The target was a DUF2007 domain-containing protein from Hyphomonadaceae.

Target sequence: MEEIIRTNNAVELSVIDTRLTEAGIEHVVLDGFTSGMEGSIGAIPRRVLVFSEDKAAALALIEDVLKGE

Starting antibody Fv, numbered sequentially along each chain: VH: QVQLVQSGAEVKKPGSSVKVSCKASGYTSNNYGINWVRQAPGQGLEYLGIISIDDGKTNYNEKFKGRVTITADKSTSTAYMELSSLRSEDTAVYYCARGLMLEDGLVVNFDVWGQGTMVTVSS VL: DVVMTQSPLSLPVTLGQPASISCRSSQSLVHSELGNLLYWFQQRPGQSPRRLIYQADLRSSGVPDRFSGSGSGTDFTLKISRVEAEDVGVYYCMQLIQFPPTFGQGTKLEIK

In silico complex, binder last:
């Protein structure tokens, strides 16, 4: 699986989940909180992963979120 | 739009088998799994198992040991759950739910659900 | 199997008031990469379950922001900030840290 975005913004995560779910693209959200317990400031952001075959379609669906940074 | 549409209600006698279908539409690839969950009348939810559509790999709840078989047909995007040696306790609504089986056998997502299929087992 | 215990099992609420549902697990639900593997589902009368919350605190597609999830490890909470008539139904928590996934008993939310 390949990463398409990193964010802790709950609104962005909700939009991404909505669009990928409606398009039939399975995705996994990695929570770096547990791996970042060693005192990293700002905690590691969540990462959204998709299968390699779905990456181009997923990136197209969330293009505006990616540009909104 | 992903949609899961299940086969119609069934009435079965004890000792027989039932096979419920779950047709998926709106996919871009075969990178998903179909979970099966049941709910007896007035009761909570009980997990049965999953199939990964891509490779046909399955994982079953041991409580149904040998009675549940989950299969899929990639060409029609349809998963099937067969429950054999039916008992009155198997009377339930059977749901399919889209998800994903991870390499370690864990299942996640459950993000889209079928409408349910009532299976009634009575003599 | 991981045991999931919900409280309360019956929750009468006045329209417009907050509601809170507790879920406790017999084991930690923390996954090293996936965070807290605890989901919340809503089942309206006569309908299929609907995923409300995944990963303990993330809202699913189409879920209003009056729903929120919190908690970590073994203790989790679903909150509804202002209950609406459409929120009537049964709410289930589910763990995914250990196969098979297991559900809490359900909490029936009613308008009183």
């Amino acid at each position: 699986m390949e990463e398409i975005i990193r964010t802790n913004n709950a609104v962005e995560l909700s939009v991404i989940d909505t669009r990928l779910t409606e398009a039939g693209i399975e995705h996994v959200v990695l929570d770096g909180f547990t791996s970042g317990m060693e005192g990293s400031i700002g905690a590691i952001p969540r990462r959204v992963l998709v299968f390699s075959e779905d990456k181009a379609a997923a990136l197209a669906l969330i293009e505006d979120v990616l540009k909104g940074e | 739009q992903v949609q899961l549409v299940q086969s119609g209600a069934e009435v079965k006698k004890p000792g027989s088998s039932v096979k419920v279908s779950c047709k998926a539409s709106g996919y871009t690839s075969n990178n998903y799994g179909i979970n099966w969950v049941r709910q007896a009348p007035g009761q909570g939810l009980e997990y049965l198992g999953i199939i990964s559509i891509d490779d046909g790999k399955t994982n079953y709840n041991e409580k149904f040991k040998g009675r549940v078989t989950i299969t899929a047909d990639k060409s029609t995007s349809t998963a099937y759950m067969e429950l054999s040696s039916l008992r009155s306790e198997d009377t339930a609504v059977y749901y399919c739910a889209r998800g994903l089986m991870l390499e370690d056998g864990l299942v996640v997502n459950f993000d889209v659900w079928g409408q349910g299929t009532m299976v009634t087992v009575s003599s | 199997d991981v045991v999931m215990t919900q409280s309360p099992l019956s929750l009468p609420v006045t329209l417009g008031q907050p509601a809170s549902i507790s879920c406790r697990s017999s084991q930690s639900l923390v996954h090293s990469e996936l965070g807290n593997l605890l989901y919340w589902f809503q089942q309206r009368p006569g309908q299929s379950p609907r995923r409300l919350i995944y990963q303990a605190d993330l809202r699913s597609s189409g879920v209003p922001d009056r729903f929120s999830g919190s908690g970590s490890g073994t203790d989790f909470t679903l909150k509804i900030s202002r209950v609406e008539a459409e929120d009537v139904g049964v709410y289930y928590c589910m763990q995914l840290i250990q196969f098979p996934p297991t559900f809490g008993q359900g909490t029936k939310l009613e308008i009183k």

All structures and binding outcomes here came from a prediction model rather than from measurement.

The first mutant changed heavy-chain Asn31 to Phe, heavy-chain Asn109 to Gln and light-chain Leu34 to Lys. In the starting parent, Asn31 lay against target Phe51 and hydrogen-bonded to Glu53, Asn109 bonded to target Glu26 and the His27 backbone, and Leu34 grazed target Val28 through Asp31. The mutant badly underperformed in silico and could not be confidently placed on the target. Disrupted asparagine hydrogen bonds were a plausible cause, though no edit could be singled out.

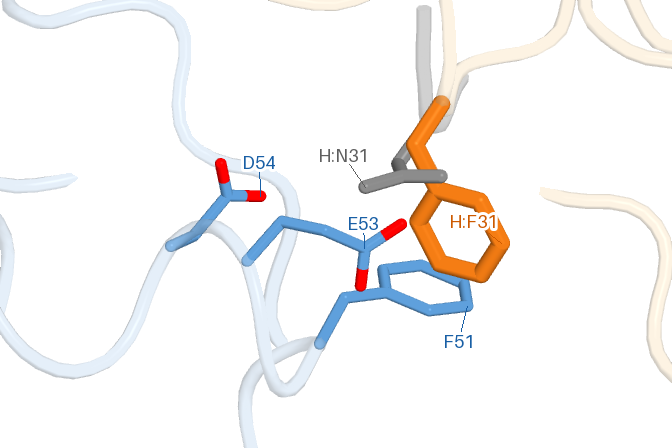
Heavy-chain Asn31 (gray) to Phe (orange), overlaid on the parent's pose, with target Phe51, Glu53 and Asp54 (blue). These views use one predicted model apiece and draw its polar contacts as dashes; a bond that most other predictions lack is treated as absent in the text.

Next came heavy-chain Arg98 to Trp and Gly99 to Leu, both in CDR-H3. Arg98 had formed a salt bridge with target Glu26 and a hydrogen bond to the Gly24 backbone, while Gly99 just reached Glu26. The pair was predicted to be very harmful. No reliable pose emerged, perhaps because there was too little room for two bulky hydrophobic groups beside that carboxylate.

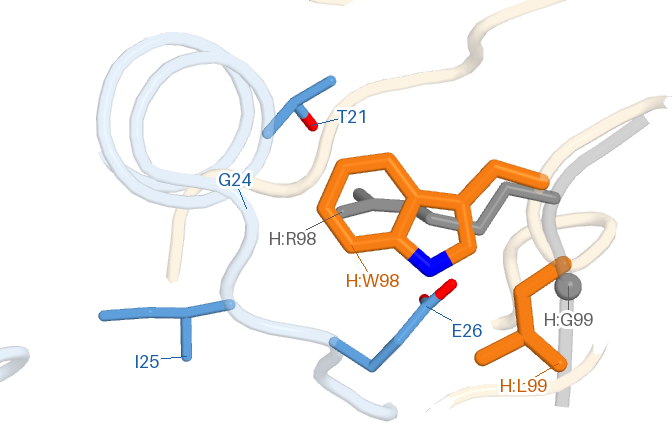
Heavy-chain Arg98 to Trp and Gly99 to Leu on the parent's pose, with target Thr21, Gly24, Ile25 and Glu26.

Heavy-chain Asn31 to Leu and Asn109 to Ser were combined with light-chain Tyr54 to Phe. Asn31 had contacted target Phe51 and Glu53, Asn109 target Glu26 and His27, and Tyr54 target Asp17. In silico, this mutant fell far below the parent. Its placement was uncertain, and since every edit removed or shortened a polar group, lost polar contacts may have been responsible.

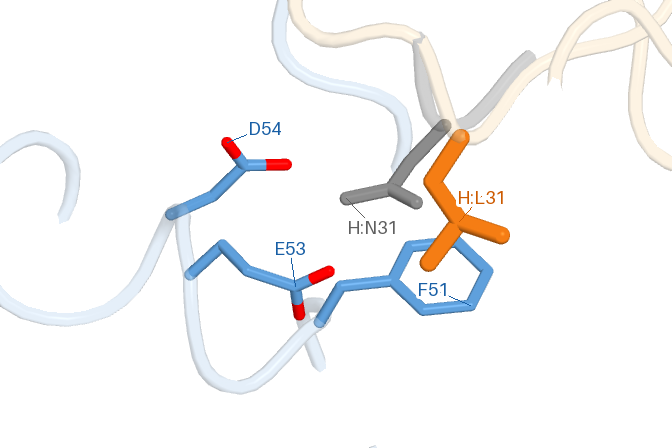
Heavy-chain Asn31 to Leu on the parent's pose, with target Phe51, Glu53 and Asp54.

Heavy-chain Ile53 to Met altered a CDR-H2 residue with no consistent target contact. The edit was predicted to be harmful, so the starting design remained the parent. The complex was no longer modelled with confidence, which the contacts did not explain.

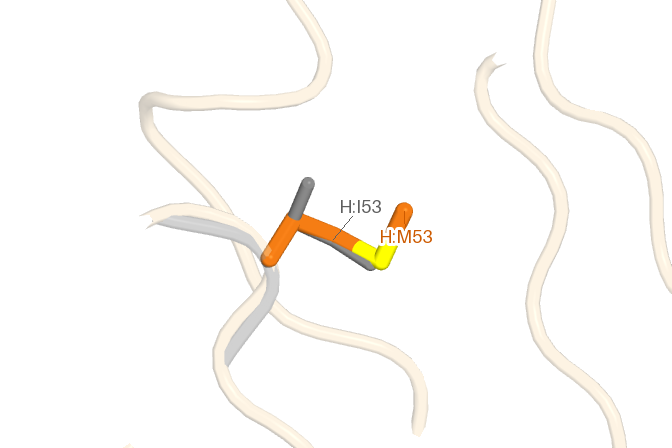
Heavy-chain Ile53 to Met, overlaid on the parent's pose.

Another mutant carried heavy-chain Arg98 to Gln, heavy-chain Leu102 to Trp and light-chain Ser60 to Ala. Arg98 had engaged target Gly24 and Glu26, Leu102 had no stable partner, and Ser60 brushed target Asp17. It outperformed the parent in silico, and all three edits were carried forward.

Gln98 hydrogen-bonded to target Glu26, Trp102 settled against target Val28 and Leu30, and Ala60 still only brushed Asp17. Elsewhere, heavy-chain Tyr27 and the Thr28 backbone picked up target Gly24, and heavy-chain Asp111 bonded to target Thr21, while light-chain Gln55 lost its packing against target Val29. The indole probably covered a hydrophobic patch that leucine had missed, and the smaller glutamine may have let CDR-H1 approach, but this mutant could not separate those effects.

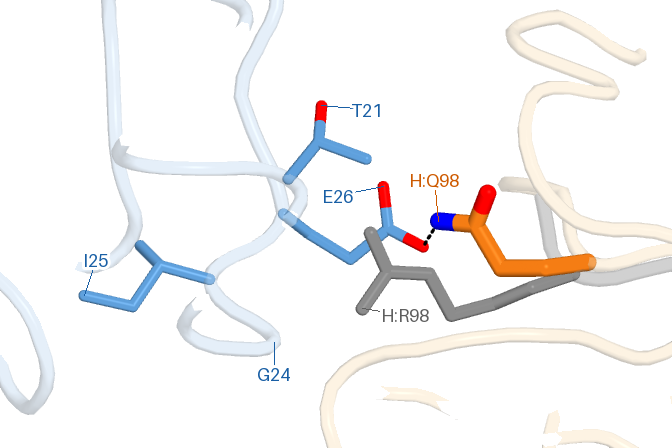
Heavy-chain Arg98 to Gln, with target Thr21, Gly24, Ile25 and Glu26.

On that parent, the next edits were heavy-chain Tyr27 to Trp, Asn31 to Ser and Asn109 to Asp. Tyr27 had rested on target Gly24, Asn31 had met target Phe51 and Glu53, and Asn109 had bonded to target Glu26 and His27. The set was predicted to be strongly harmful and gave no dependable pose. One suspect was Asp109, which replaced a hydrogen-bond donor with a negative charge beside target Glu26.

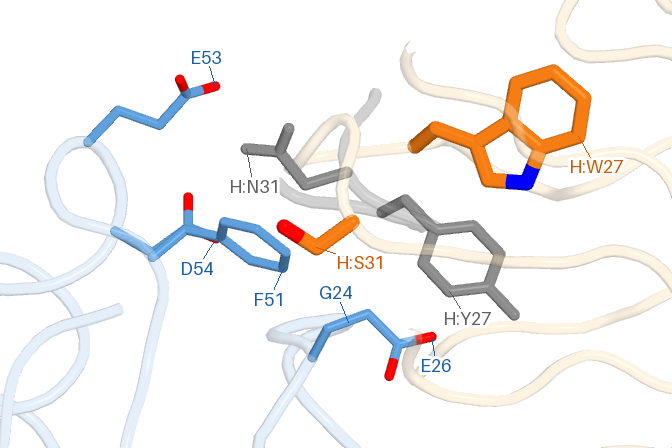
Heavy-chain Asn31 to Ser and Tyr27 to Trp on the parent's pose, with target Gly24, Glu26, Phe51, Glu53 and Asp54.

Heavy-chain Gly26 to Asp, Ser29 to Tyr and Gly99 to Arg followed. Gly26 had skimmed target Ala23 and Gly24, Ser29 had touched target Glu53 and bonded to Asp54, and Gly99 had skimmed target Glu26. The mutant underperformed by a wide margin in silico. Its position on the target was unresolved, possibly because larger side chains crowded sites where the backbones ran close.

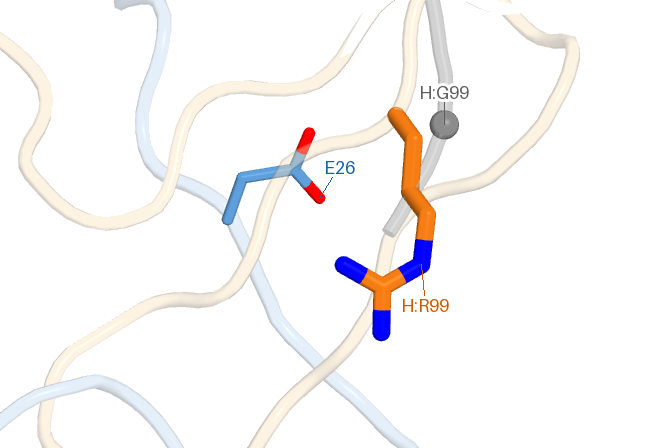
Heavy-chain Gly99 to Arg on the parent's pose, with target Glu26.

In CDR-L1, light-chain Leu34 to Phe was paired with Gly35 to His. Leu34 had made glancing contact with target Val28 through Asp31, and Gly35 with Asp31. Together they were predicted to be very harmful. No trustworthy complex resulted; the rings may not have fitted, or the loop may have needed glycine's flexibility.

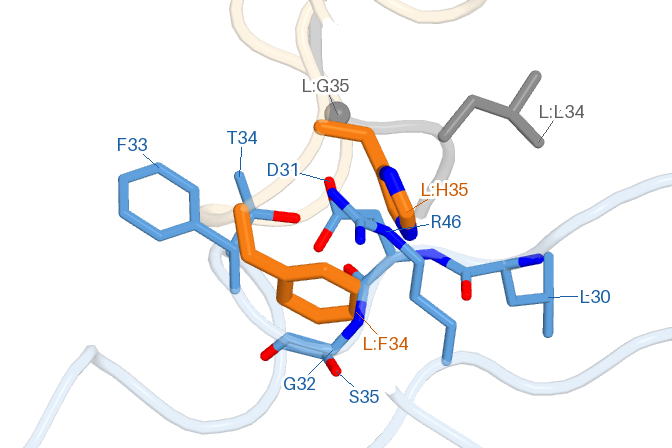
Light-chain Leu34 to Phe and Gly35 to His on the parent's pose, with target Leu30 through Ser35 and Arg46.

Heavy-chain Asp111 to Pro changed a residue at the base of CDR-H3 that both touched and hydrogen-bonded to target Thr21. The edit was predicted to be helpful, and this mutant became the parent. Pro111 kept the packing against Thr21 without the hydrogen bond. Proline may have stiffened the loop, and shedding a negative charge probably suited this acidic surface.

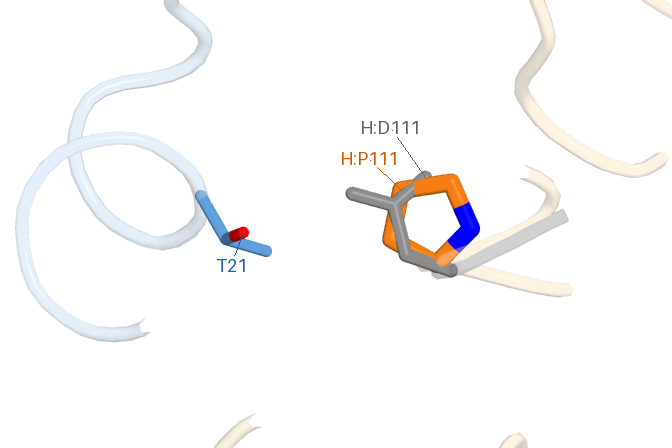
Heavy-chain Asp111 to Pro, with target Thr21.

Heavy-chain Leu100 to Val came with light-chain Leu58 to Glu. Leu100 had leaned on target Phe51, and Leu58 on target Val29 and Arg46. In silico, the mutant greatly underperformed. Its contacts looked reasonable: Val100 touched target Glu26 and Phe51, Glu58 formed a salt bridge with target Arg46, and heavy-chain Trp102 regained contact with target Leu30. However, Leu58's hydrophobic packing was gone, and the salt bridge may not have repaid the cost of stripping water from a carboxylate. The shorter valine could also have contributed.

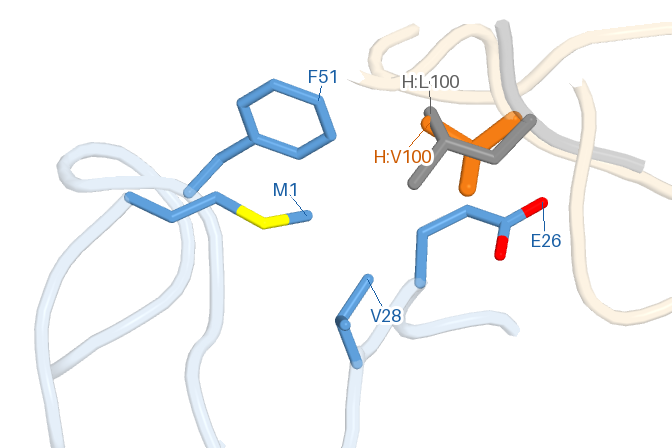
Heavy-chain Leu100 to Val, with target Met1, Glu26, Val28 and Phe51.

Heavy-chain Ser29 to Gly edited the CDR-H1 residue that hydrogen-bonded to target Asp54. It was predicted to be harmless but no improvement, and the parent stayed. Gly29 made no lasting target contact, suggesting that the serine's hydrogen bond was worth little.

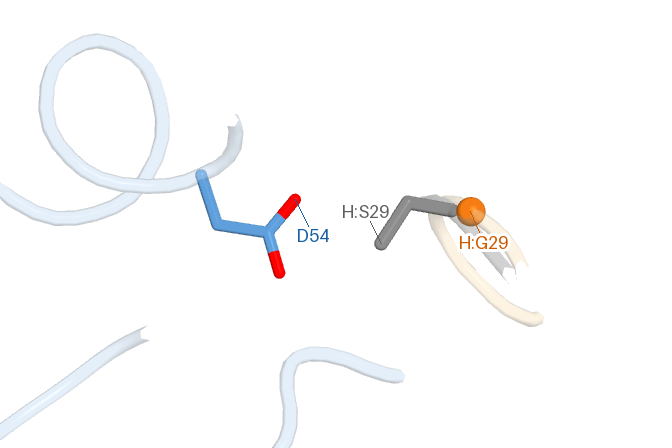
Heavy-chain Ser29 to Gly, with target Asp54.

The next mutant joined heavy-chain Leu100 to Tyr and Trp102 to Val with light-chain Glu33 to Phe. Leu100 had contacted target Phe51, Trp102 lay on target Met1 and Val28, and Glu33 shared a backbone hydrogen bond with target Asp31. The combination was predicted to be severely harmful, with no well-defined pose. Losing the indole's broad surface was one possible cause, and crowding by the new rings another.

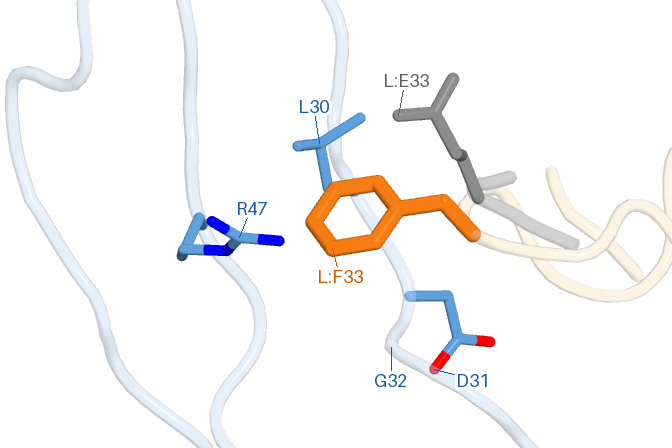
Light-chain Glu33 to Phe on the parent's pose, with target Leu30, Asp31, Gly32 and Arg47.

Heavy-chain Val108 to Leu and light-chain Leu96 to Val involved CDR3 residues that had no regular contact with the target. This mutant outperformed the parent in silico and replaced it. Leu108 just reached target Val28, while Val96 stayed out of contact. So light a touch hardly explained the gain, which may instead have come from packing within the antibody.

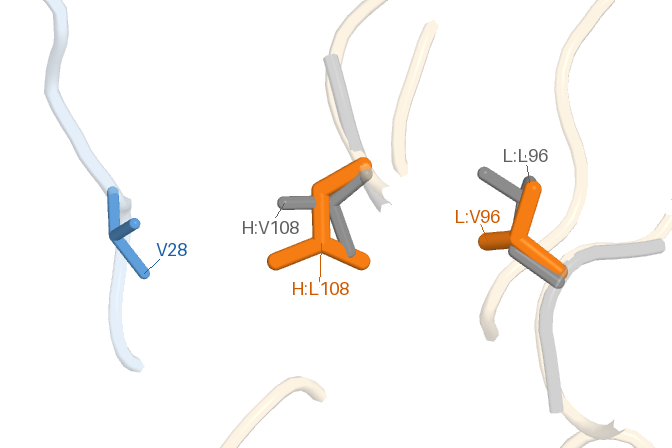
Heavy-chain Val108 to Leu and light-chain Leu96 to Val, with target Val28.

Heavy-chain Trp102 to Ser changed only the residue lying on target Met1 and Val28. The mutant underperformed heavily in silico. Ser102 found no stable partner, and heavy-chain Asn31 lost its hydrogen bond to target Glu53. Because the edit stood alone, it was the clearest evidence that a large hydrophobic side chain here supported the predicted binding.

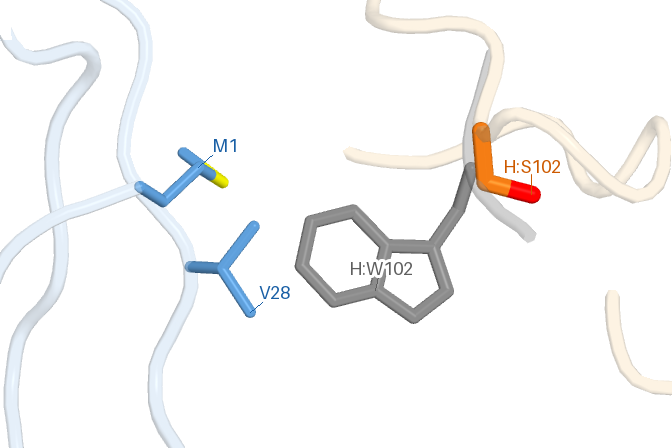
Heavy-chain Trp102 to Ser, with target Met1 and Val28.

Heavy-chain Tyr32 to Phe took the hydroxyl off a CDR-H1 ring that lightly touched target Glu26. The mutant performed about level with the parent in silico and was not kept. Phe32 sat more fully against Glu26, while the bond from heavy-chain Asn31 to target Glu53 disappeared. Either the changes offset each other or neither mattered much.

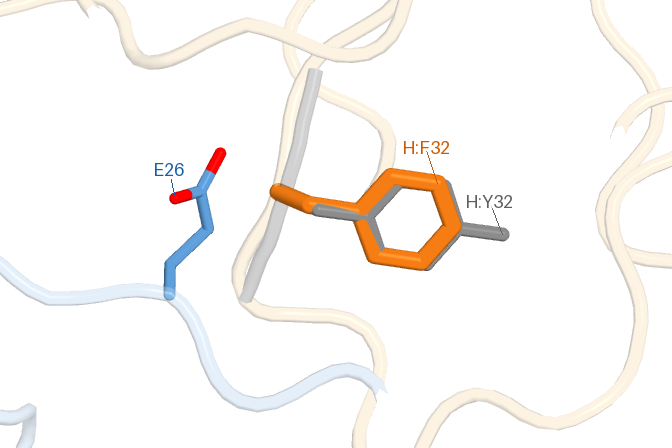
Heavy-chain Tyr32 to Phe, with target Glu26.

Heavy-chain Asn31 to Met and Trp102 to Ile were tried with light-chain Tyr54 to Asn. Asn31 had engaged target Phe51 and Glu53, Trp102 target Met1 and Val28, and Tyr54 target Asp17. These edits were predicted to be highly harmful, leaving no credible pose. Giving up both aromatic side chains probably cost packing, though the Asn31 edit may have shared the blame.

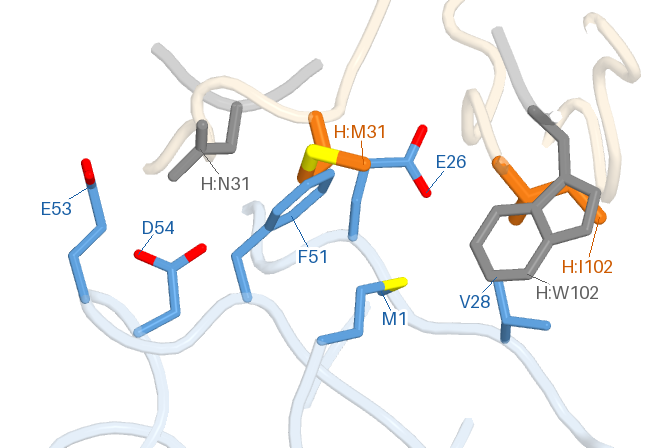
Heavy-chain Asn31 to Met and Trp102 to Ile on the parent's pose, with target Met1, Glu26, Val28, Phe51, Glu53 and Asp54.

Heavy-chain Ser29 to Trp was paired with light-chain Gly35 to Ser. Ser29 had bonded to target Asp54, and Gly35 had grazed target Asp31. The mutant sharply underperformed in silico. Trp29 made no consistent contact, Ser35 pressed against target Asp31, and heavy-chain Thr28 lost its hydrogen bonds to the backbone of target Ala23 and Gly24. Since glycine had been tolerated in place of Ser29, a displaced CDR-H1 or an altered CDR-L1 was a likelier cause than the missing serine bond.

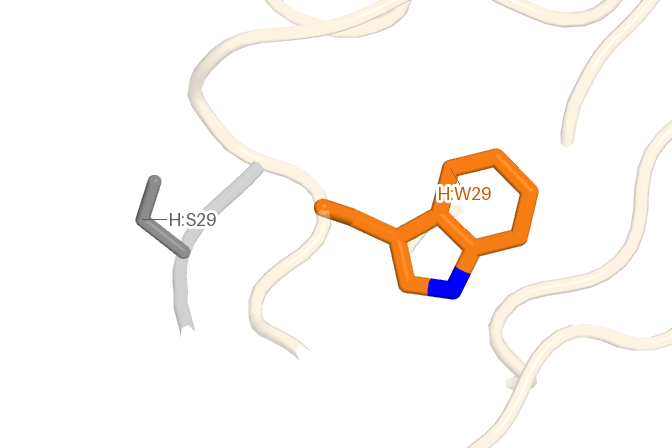
Heavy-chain Ser29 to Trp, with the parent overlaid on the mutant's pose.

Heavy-chain Ile53 to Met was then tried on the current parent, where Ile53 still had no regular target contact. It was predicted to be harmless, without any gain, and was not carried forward. Met53 also stayed clear of the target. The contacts did not explain the contrast with its earlier result, though the improved interface may have been more forgiving.

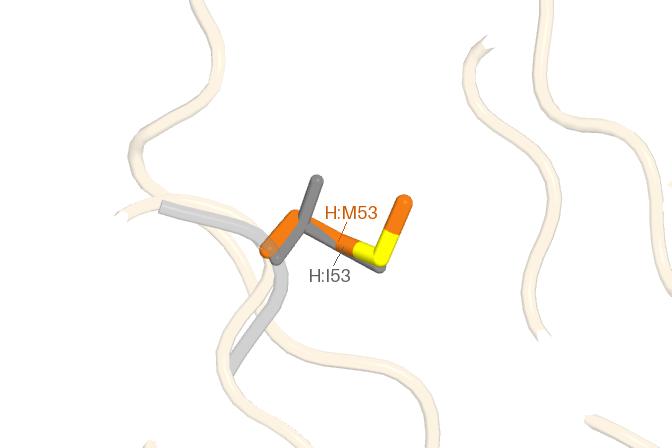
Heavy-chain Ile53 to Met.

The best design carried heavy-chain Arg98 to Gln, Leu102 to Trp, Val108 to Leu and Asp111 to Pro, plus light-chain Ser60 to Ala and Leu96 to Val. It far outperformed the starting design in silico, with a confidently predicted interface.

Final sequence: VH: QVQLVQSGAEVKKPGSSVKVSCKASGYTSNNYGINWVRQAPGQGLEYLGIISIDDGKTNYNEKFKGRVTITADKSTSTAYMELSSLRSEDTAVYYCAQGLMWEDGLVLNFPVWGQGTMVTVSS VL: DVVMTQSPLSLPVTLGQPASISCRSSQSLVHSELGNLLYWFQQRPGQSPRRLIYQADLRASGVPDRFSGSGSGTDFTLKISRVEAEDVGVYYCMQVIQFPPTFGQGTKLEIK

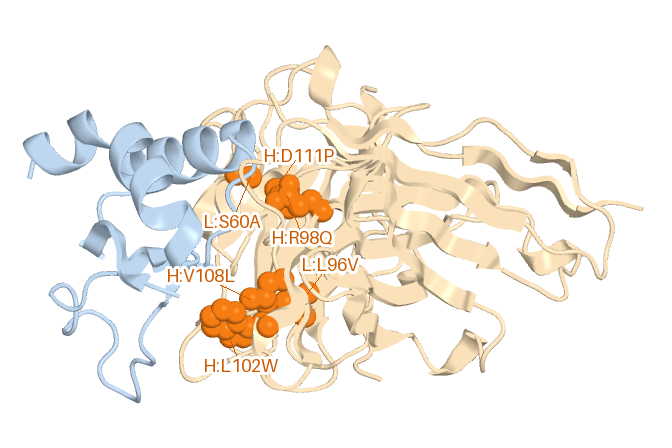
The final complex, with the target pale blue, the antibody pale orange and the changed side chains as orange spheres.

Overall, the predictions favored hydrophobic cover for the target's nonpolar patches and neutral hydrogen-bond donors for its acidic Glu26. In the heavy chain, the best-supported choices were a large aromatic at 102, over target Met1 and Val28, and proline rather than aspartate at 111, against target Thr21. Heavy-chain Gln98 and Asn109 offered amides to target Glu26, while heavy-chain Leu100 and Asn31 covered target Phe51, although these positions were only edited in combinations. Heavy-chain Thr28 held the backbone of target Ala23 and Gly24.

In the light chain, the favored design kept Arg51, Tyr54 and Ser61 around target Asp17, Asp57 opposite target Arg46, hydrophobic Leu58 on target Val29 and Arg46, and the Glu33 backbone paired with target Asp31.

The hydroxyls of heavy-chain Ser29 and Tyr32 each appeared dispensable. The predictions disfavored shrinking heavy-chain Trp102, along with combinations that replaced the interface asparagines, enlarged the loop glycines next to the target, or traded leucine packing for a salt bridge.